# Minibinder against a tRNA/tmRNA (uracil-C(5))-methyltransferase: substitution log

One tryptophan stands out in this site on the target, a tRNA/tmRNA (uracil-C(5))-methyltransferase, because most of its neighbours are charged. Arginines and lysines crowd the surface around it, with a few acids and greasy patches between them. The binder is a small protein of three helices joined by loops.

Target sequence: MAVPVVDPSRYDDQLEAKHARLSAQFARFDPPSLEVYSSPASHYRQRCEFRVWHEGDDLFYAMFEVDSDDPKKKRVVRVDDYPVASRCINELMPRLLDAVRDNPTLRRKLFQVEFLTTLSGEALITLVYHRPLDEPWEVEAHRLQHELGASIIGRSRKQRRVLERDHVWERLAVEGREFIYQQVENSFTQPNAEICKAMLTWARDVTRDSQDRDLVELYCGNGNFTIALAENFRSVLATEISRTSVASAKTNLAANHIDNATVARMSAEEFAAALKGEKGGRRVAEMGLEDYDFSTVLVDPPRAGLDARSCEQLSGYRRIVYISCNPDTLEDNLERLERTHVMTRFALFDQFPWTHHCECGVLLERRA

Starting binder sequence: MDFYFRNPYDFKEAFRDWLDENYDFDDDDDDDGDGDYKQWLSRLLAFFKFYGLTSEDYLDYYQFYFF

Modelled complex:
């Protein structure tokens, strides 16, 4: 993979290429007009990580360009600044290295730096070492934290040293609302915060007239969509199998004062069985499934998309909101879902300008 | 539906945990350049082998999420 080449004068051209590719790829489904959500051409990533390269007295950030046919073939690319990364990351990059370069305690065995920033101006930096971290390191890291105005985490083998906090707070302005998300150092967030706002805006728009019925969200993660969509529905049931993701989602529900959403730790298969009455027990009974009237299911699946059983389960809902990071697996899933549903909204979100990757949204409504 | 890792950060944390259980500092490469990359790649391939995973889909997706 090559380091992205940013040329803002060519942004519209690369976006039009994605538009044309998706339009051709999905033409057989007779889709509505593709809605296109553009990104800032540069400085759009809120999270980046770099190797730290030691060369005599020199210390610099590096990336690797790797041959796709042979991963042993690599080229080290020196990165003094990175036009894809947020302005906050680019401002911190030289300041961090300048503070570390002449500090043996901070420099010794440092091999990776990870940045997490927010549109709201918060920053967290993880310093990763090939050595144990000790009290002298913490003293110098506390000074670094003060000097940079960013929270610091130190990591090494079997160690995680959190100096102040392990998270930042993102604030996303969406349709005149402000949604706040605690983003923990080692948890997933959308890397492009402006596109995250666009996806939330789109999802809210396609579900706007839903207040008399309920939403179920499968694979809810940290509650990104759960929180933004809650006011459009009577209630929301969000399922997620990961214990850490469930904890994150509950934290974020509380932070936004969402009182009509419930997060259940359950697989999509277990949920489908419970909904059909094929699974019982105390956990299922406590969910009160008989009190729900689901008009809409939302999914944001991984790159593999949904398997055939999951598509069959989705086909039972009146409305499907499908957010996809992989147009190819979305296409495969639509081949099954078009038997029962018609695509009534179709969107492209340019999450990663200057790459071939496309993020898509589709609204599917059951045929009459 | 049943990818072992749903996103690149779940993968990253699982790999960190696996490294912690299978290697110590004495096993780490002292070289912070080319040797570090080769060791990382070797351990990543061992991780995939241990879990019966194919590397290509995760490596491509993982890279563009971080870079």
């Amino acid at each position: 993979m090559a380091v992205p080449v940013v040329d803002p004068s060519r942004y519209d051209d690369q976006l039009e290429a994605k538009h044309a590719r998706l339009s051709a790829q999905f033409a057989r489904f007779d889709p509505p007009s593709l809605e296109v959500y553009s990104s800032p051409a540069s400085h759009y990533r809120q999270r980046c990580e770099f190797r730290v390269w030691h060369e005599g007295d020199d210390l610099f950030y590096a990336m690797f360009e790797v041959d796709s046919d042979d991963p042993k073939k690599k080229r080290v690319v020196r990165v003094d600044d990175y036009p894809v990364a947020s302005r906050c990351i680019n401002e911190l990059m030289p300041r961090l290295l300048d503070a570390v370069r002449d500090n043996p305690t901070l420099r010794r065995k440092l091999f990776q730096v990870e940045f997490l920033t927010t549109l709201s101006g918060e920053a967290l930096i993880t310093l990763v070492y090939h050595r144990p971290l000790d009290e002298p390191w913490e003293v110098e890291a506390h000074r670094l934290q003060h000097e940079l105005g960013a929270s610091i985490i130190g990591r090494s083998r079997k160690q995680r040293r959190v100096l102040e906090r392990d998270h930042v707070w993102e604030r996303l302005a969406v349709e005149g609302r402000e949604f706040i998300y605690q983003q923990v150092e080692n948890s997933f967030t959308q890397p492009n915060a402006e596109i995250c706002k666009a996806m939330l805006t789109w999802a809210r728009d396609v579900t706007r007239d839903s207040q008399d019925r309920d939403l179920v969200e499968l694979y809810c993660g940290n509650g990104n969509f759960t929180i933004a969509l809650a006011e459009n529905f009577r209630s929301v049931l969000a399922t997620e199998i990961s214990r850490t993701s469930v904890a994150s989602a509950k934290t974020n529900l509380a932070a936004n004062h969402i009182d009509n959403a419930t997060v259940a730790r359950m697989s999509a298969e277990e949920f489908a069985a419970a909904l059909k009455g094929e699974k019982g027990g105390r956990r299922v009974a406590e969910m009160g499934l008989e009190d729900y009237d689901f008009s809409t299911v939302l999914v944001d699946p991984p790159r593999a998309g949904l398997d055939a059983r999951s598509c069959e389960q989705l086909s039972g809902y009146r409305r499907i909101v499908y957010i996809s990071c992989n147009p190819d697996t979305l296409e495969d899933n639509l081949e099954r879902l078009e038997r029962t549903h018609v695509m009534t909204r179709f969107a492209l979100f340019d999450q990663f300008p200057w790459t071939h990757h496309c993020e898509c949204g589709v609204l599917l409504e059951r045929r009459a | 539906m049943d990818f072992y890792f749903r996103n690149p950060y779940d993968f990253k944390e699982a790999f960190r945990d696996w490294l912690d259980e299978n290697y110590d500092f004495d096993d780490d490469d002292d070289d912070d350049g080319d040797g570090d990359y080769k060791q990382w790649l070797s351990r990543l391939l061992a991780f995939f082998k241990f879990y019966g995973l194919t590397s290509e889909d995760y490596l491509d997706y993982y890279q563009f999420y971080f870079f």

The tryptophan is the target's W53. Nearby are R51, H54 and K74, and further along the site lie R155, R157 and K158. The starting binder meets the basic residues with a run of aspartates and the greasy ones with tyrosines and phenylalanines.

Every structure here is a computed model, and every binding call is read from the modelled interface; nothing has been measured. Each candidate is compared with the parent, the best design so far.

## 1. M1G + F3K + Y37E

M1G + F3K + Y37E: predicted to be a worse binder than the parent, here the starting design. The binder's Y37, on helix 2, rests against the target's F64 and K74 and its side chain hydrogen-bonds to the backbone of P71. M1 and F3, in the N-terminal loop, have no steady contact to lose. None of the new residues is placed reliably. A likely factor is that glutamate has no aromatic ring to set against F64, though the three substitutions are not separated. The parent stays.

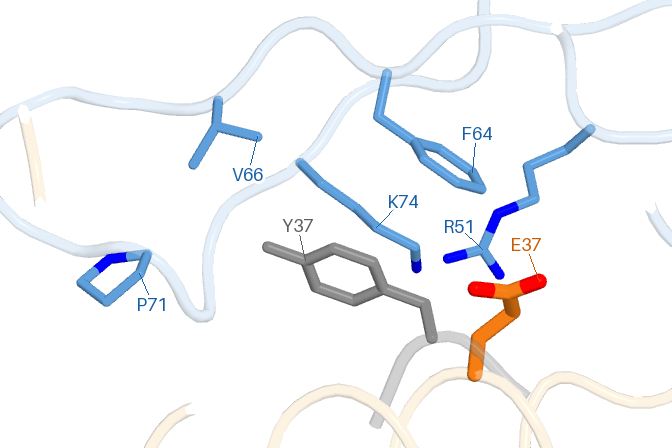
Y37E laid onto the earlier design's pose, with the old side chain in gray, the new one in orange and target residues R51, F64, V66, P71 and K74 in blue. Dashes in these pictures mark polar contacts in a single prediction; the text counts only contacts that most of the models share.

## 2. G33P + D34E + F64Y

When you put G33P + D34E + F64Y into the binder, predicted affinity for the target rises by a large margin. On helix 2, G33 only grazes the target's W53, while P33 sits firmly against it. E34 keeps D34's salt bridge with K74 and also touches W53. On helix 3, Y64 keeps F64's contacts with F352 and H357 and adds R303, but gives up a backbone hydrogen bond to R45. More side chain against W53 probably helps, but credit belongs to the set. This candidate becomes the parent.

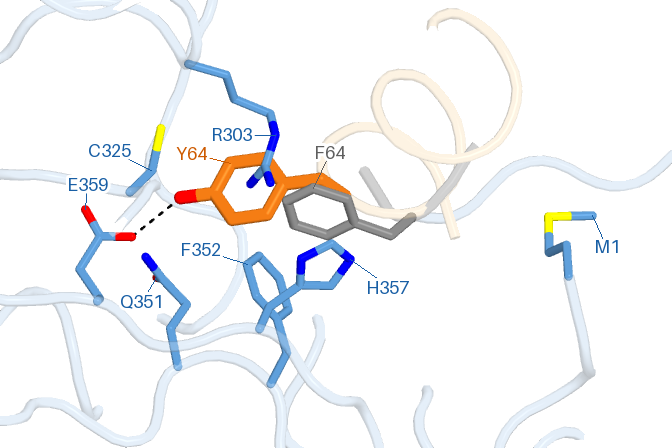
F64Y, with target residues M1, R303, C325, Q351, F352, H357 and E359 drawn.

## 3. E13Q + R16E + F67L

The E13Q + R16E + F67L variant is expected to lose affinity for the target. On helix 1, E13 forms a salt bridge with the target's R155 and touches N186; Q13 holds neither. R16 sits beside R155 with the same charge, and E16 turns that into a salt bridge. Near the C-terminus, L67 keeps F67's contact with M63 and its backbone hydrogen bond to Y82, gains M1, and loses E49. The whole binder also shifts. These gains and losses don't explain the result. The parent stays.

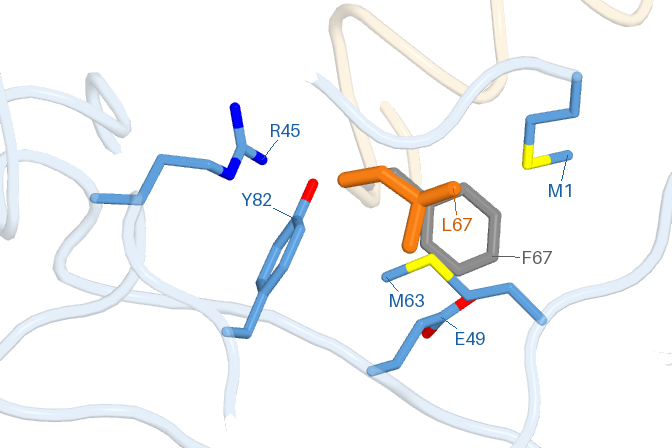
F67L, with target residues M1, R45, E49, M63 and Y82 drawn.

## 4. D20E + Y23D + Q63L

What happens to binding with D20E + Y23D + Q63L is that it goes down sharply, by prediction. D20, at the end of helix 1, touches the target's R157 and K158, and its side chain hydrogen-bonds to the backbone of K158. Y23 offers a backbone hydrogen bond to R157, and Q63 on helix 3 touches M1. The model can't settle where any of the three replacements goes. D20E keeps the negative charge, so lost charge can't be the fault at that position; the contacts say no more. The parent stays.

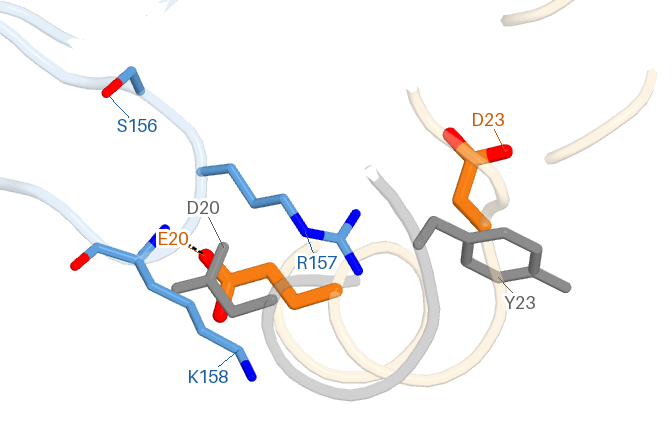
D20E and Y23D, with target residues S156, R157 and K158 drawn.

## 5. N7D + S55Y + D60Y + Q63E

N7D + S55Y + D60Y + Q63E: a far better binder, by prediction. D7 makes fuller contact with the target's F188 than N7 does. On helix 3, S55 touches only P71, whereas Y55 adds S68 and a side-chain hydrogen bond to the backbone of D67. Y60 trades D60's salt bridge with R303 for contact with both R303 and H357. E63 keeps Q63's contact with M1 and adds H357. The pose shifts, and D20 now forms a salt bridge with R157. The two larger tyrosines probably cover more of the target, but the four substitutions are not separated. This candidate becomes the parent.

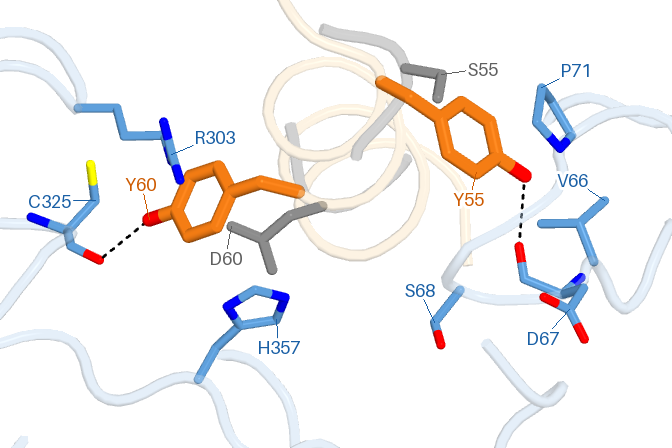
S55Y and D60Y, with target residues V66, D67, S68, P71, R303, C325 and H357 drawn.

## 6. D24W + Y60H + Y65M

When you put D24W + Y60H + Y65M into the binder, predicted affinity for the target falls. D24, in the loop after helix 1, grazes the target's R157; W24 finds nothing steady. H60 keeps Y60's contact with R303 but loses H357. M65 keeps the backbone hydrogen bond to R45 that Y65 makes. Elsewhere, the binder's D20 and D26 both lose their salt bridges with R157, and losing those charge pairs may account for much of the drop. The parent stays.

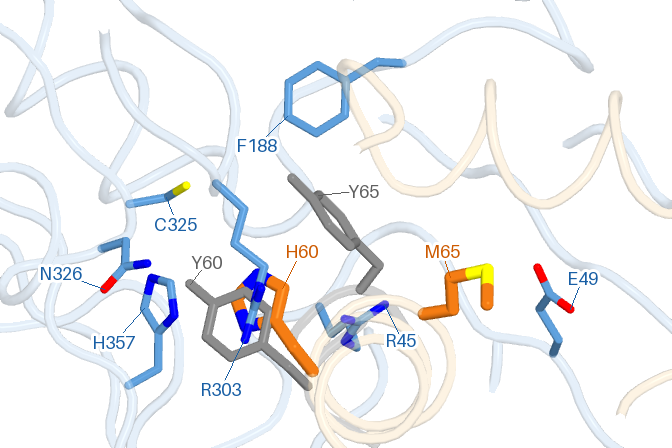
Y65M and Y60H, with target residues R45, E49, F188, R303, C325, N326 and H357 drawn.

## 7. R6M + D20Q + P33F

The R6M + D20Q + P33F variant is expected to lose a great deal of affinity for the target. In the parent, R6 lies on the target's Y219 and forms a salt bridge with E240, D20 pairs with R157 and touches K158, and P33 rests on W53. The replacements have no dependable position in the model. Methionine and glutamine are uncharged, so neither can replace the salt bridge it removes, which is a plausible reason. The parent stays.

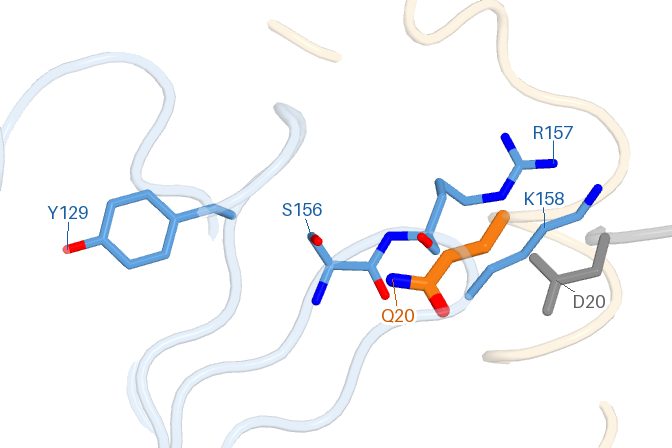
D20Q laid onto the earlier design's pose, with target residues Y129, S156, R157 and K158 drawn.

## 8. D20L + D24E + Y61F

What happens to binding with D20L + D24E + Y61F is that it is predicted to go down steeply. L20 turns to the target's V128 and S156, leaving D20's salt bridge with R157 and its contact with K158. E24 grazes R157 just as D24 does. Y61 on helix 3 brushes R303, and F61 loses even that. The binder's D26 also lets go of R157, and R6 swaps E240 for E269. Leucine has no charge to offer R157, which probably hurts. The parent stays.

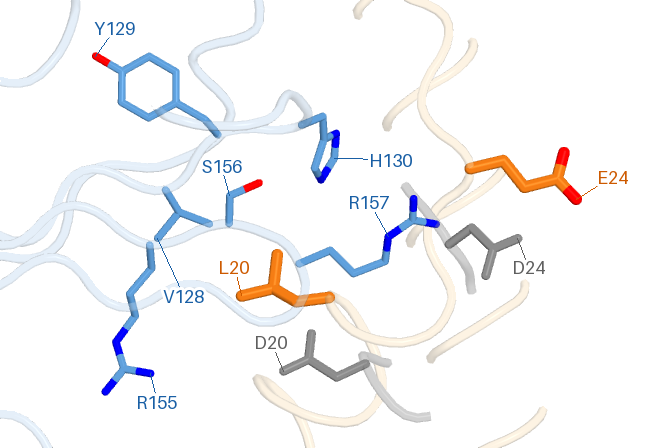
D20L and D24E, with the old binder laid onto the new pose and target residues V128, Y129, H130, R155, S156 and R157 drawn.

## 9. R6I + Y9S + W40L

R6I + Y9S + W40L: a far worse binder, by prediction. R6 holds the target's E240 and Y219. Y9, on helix 1, hydrogen-bonds to R47 and covers N186, S187 and F188. W40, on helix 2, lies against R51 and F111. No replacement is positioned with any certainty. Serine is much smaller than tyrosine and has no ring to lay on F188, so Y9S is a likely contributor, though not an isolated one. The parent stays.

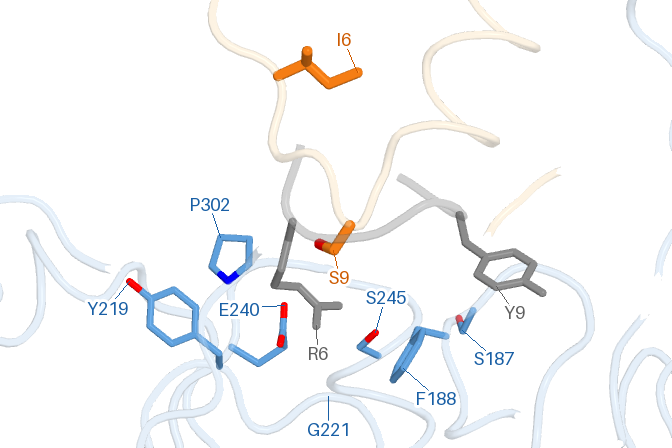
Y9S and R6I laid onto the earlier design's pose, with target residues S187, F188, Y219, G221, E240, S245 and P302 drawn.

## 10. D28H + D30Y + P33L

When you put D28H + D30Y + P33L into the binder, predicted affinity for the target falls heavily. D28 hydrogen-bonds to the target's H130 and, through its backbone, to K109; H28 keeps only contact with H130. D30 touches H54 and K109 and hydrogen-bonds to the backbone of K109, while Y30 moves to W53 and H130. L33 keeps W53 and adds F60, A62 and V76. The extra greasy contact doesn't rescue the design, perhaps because two acids are gone from a basic stretch. The parent stays.

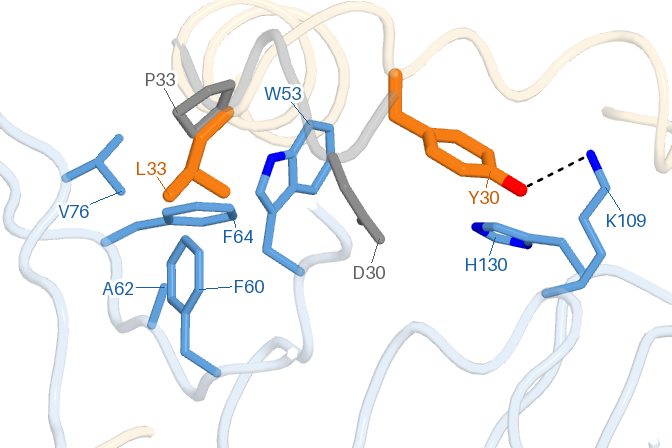
D30Y and P33L, with the old binder laid onto the new pose and target residues W53, F60, A62, F64, V76, K109 and H130 drawn.

## 11. E13R + L41M + Y65F

The E13R + L41M + Y65F variant is expected to gain affinity for the target. E13 only grazes R155 and N186 in this parent, whereas R13's side chain hydrogen-bonds to the backbone of N186. M41 keeps L41's contacts with P71 and K72. F65 exchanges Y65's backbone hydrogen bond to R45 for a backbone-to-backbone one with E49, which it also touches. The binder's R16 gains a hydrogen bond to N186, and Y37 gains one to the backbone of P71. The added polar contacts around N186 may help. This candidate becomes the parent.

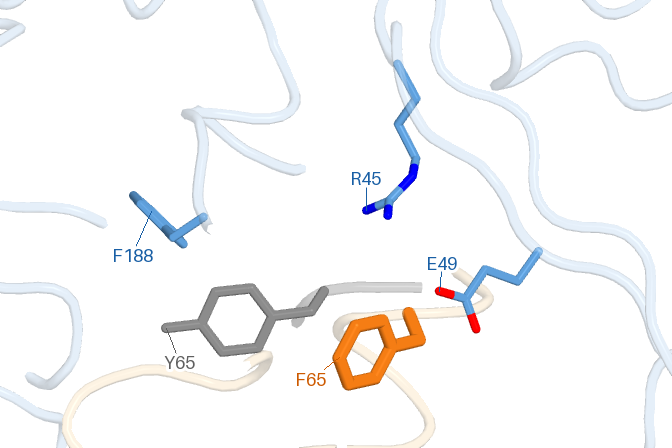
Y65F, with target residues R45, E49 and F188 drawn.

## 12. D26N + Y37S + E63D

What happens to binding with D26N + Y37S + E63D is that it goes far down, by prediction. N26 loses D26's salt bridge with the target's R157 and instead hydrogen-bonds to the backbone of R131. Y37 covers W53, F64, K72 and K74; S37 keeps W53 and a hydrogen bond to K74. D63 still hydrogen-bonds to H357 but no longer reaches M1. Serine is probably too small to fill the tyrosine's place, though D26N may matter as well. The parent stays.

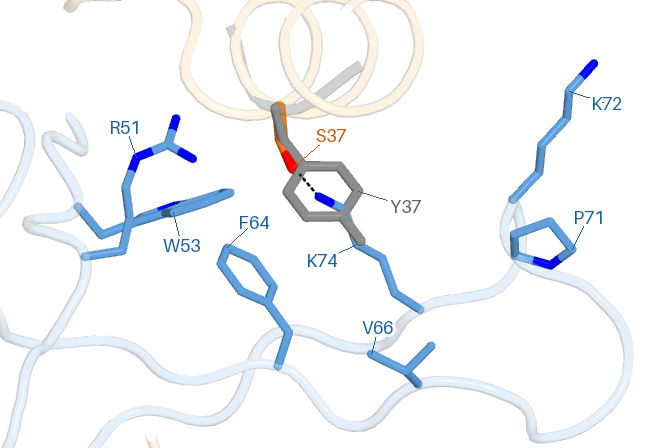
Y37S, with target residues R51, W53, F64, V66, P71, K72 and K74 drawn.

## 13. R16D + D30N + Y37M + Y60F

R16D + D30N + Y37M + Y60F: a far worse binder, by prediction. D16 pairs with the target's R155 but gives up R16's salt bridge with E114 and hydrogen bond to N186. N30 keeps only a backbone hydrogen bond to K109. M37 still touches W53 and F64, yet loses K72, K74 and the hydrogen bond to P71. F60 keeps R303 and swaps H357 for C325. Methionine is greasy but can't replace tyrosine's polar contact, one plausible cost among four. The parent stays.

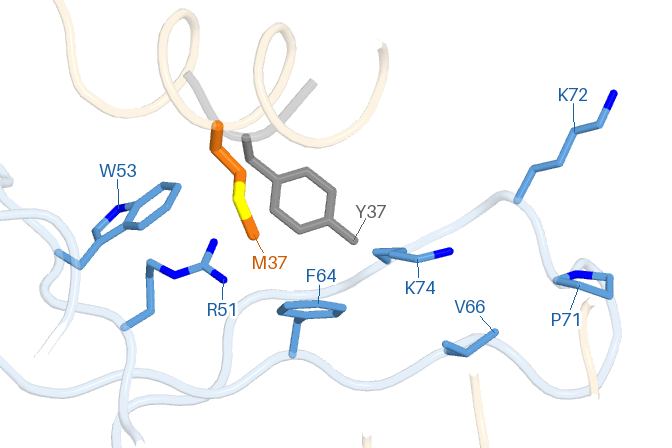
Y37M, with target residues R51, W53, F64, V66, P71, K72 and K74 drawn.

## 14. F5M + P8A + D20P + Y37Q

When you put F5M + P8A + D20P + Y37Q into the binder, predicted affinity for the target falls by a wide margin. M5 grazes P302 much as F5 does. A8 loses P8's contact with F188. P20 keeps a backbone hydrogen bond to R157 but not D20's salt bridge, and Q37 is left with W53 alone. The pose shifts, and R13 and R16 both lose N186. Proline's lack of charge opposite R157 is a likely part of the cost. The parent stays.

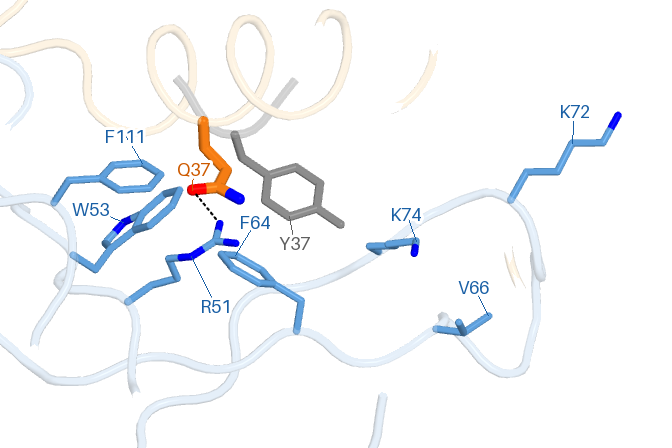
Y37Q, with target residues R51, W53, F64, V66, K72, K74 and F111 drawn.

## 15. L19N + F25Y + F67P

The L19N + F25Y + F67P variant is expected to lose much of its affinity for the target. L19 gives a backbone hydrogen bond to R157, which N19 lacks. Y25 makes more contact than F25, reaching H130, R131, P132 and R157. F67 sits among M1, A2, V3, P4 and M63; P67 touches R45 instead, keeping only the backbone hydrogen bond to Y82. Losing the large ring from that greasy cluster probably outweighs what Y25 adds. The parent stays.

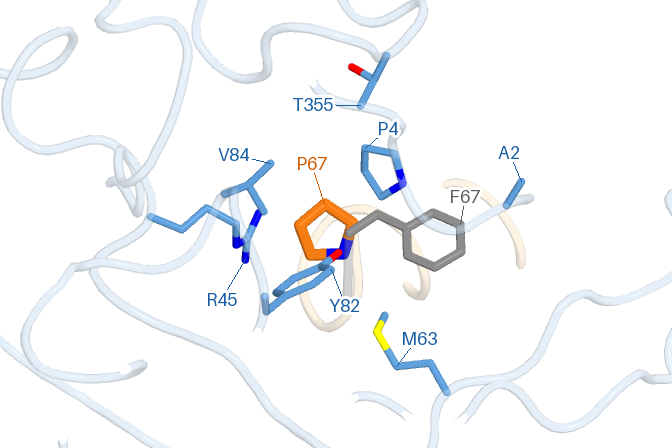
F67P, with target residues A2, P4, R45, M63, Y82, V84 and T355 drawn.

## 16. R6D + L45T + Y60I + F65L

What happens to binding with R6D + L45T + Y60I + F65L is that it drops a long way, by prediction. D6 leaves Y219 and E240 and merely grazes P302. T45 loses L45's contact with P71. I60 keeps R303 but not H357. L65 returns to a backbone hydrogen bond with R45 and loses E49. An acid at position 6 can't pair with the acidic E240, a probable cause among several. The parent stays.

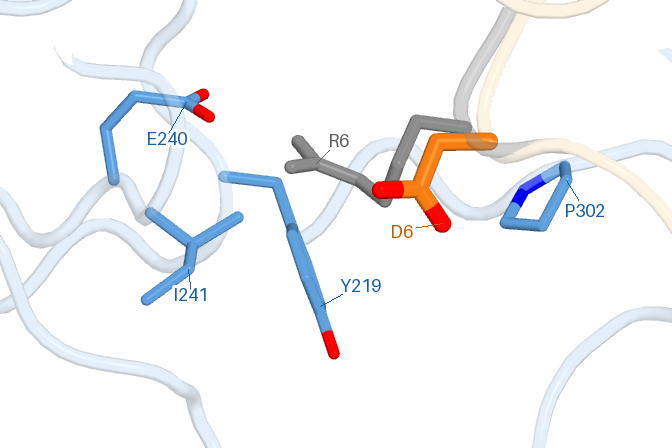
R6D, with target residues Y219, E240, I241 and P302 drawn.

## The best design

The overall best is candidate 11, predicted to bind far better than the start. It carries N7D, E13R, G33P, D34E, L41M, S55Y, D60Y, Q63E, F64Y and Y65F.

Final binder sequence: MDFYFRDPYDFKRAFRDWLDENYDFDDDDDDDPEGDYKQWMSRLLAFFKFYGLTYEDYLYYYEYFFF

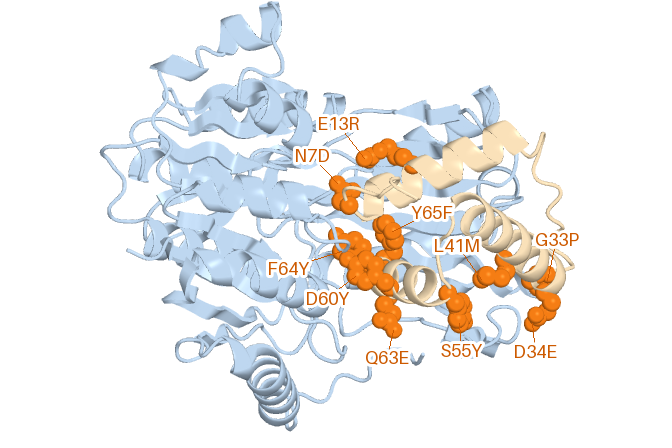
The whole final complex, with the target in pale blue, the binder in pale orange and side chains that differ from the start as orange spheres.

## What this target wants from a binder

The predictions favor acids opposite the target's basic stretch. D20 is the best-tested case: glutamate, glutamine, leucine and proline all rank lower there, so the position seems to want aspartate itself, not just a negative charge. D26, D28 and D30 look similar on thinner evidence. Position 6 needs a positive charge for E240; methionine, isoleucine and aspartate all fall short.

Position 37 favors tyrosine, which combines a ring with polar contacts; glutamate, serine, methionine and glutamine all lose. Tyrosine is also favored at 60 over histidine, phenylalanine and isoleucine, and phenylalanine at 67 over leucine and proline. At 33, compact proline does better than the larger phenylalanine or leucine, even though leucine touches more of the target. Arginine is favored at 13, and at 16 over either acid, despite R155 nearby.

Avoid trading charge pairs for greasy contact, and avoid shrinking the aromatic side chains. Because every substitution was tried in company, these are leanings for each position, not isolated effects.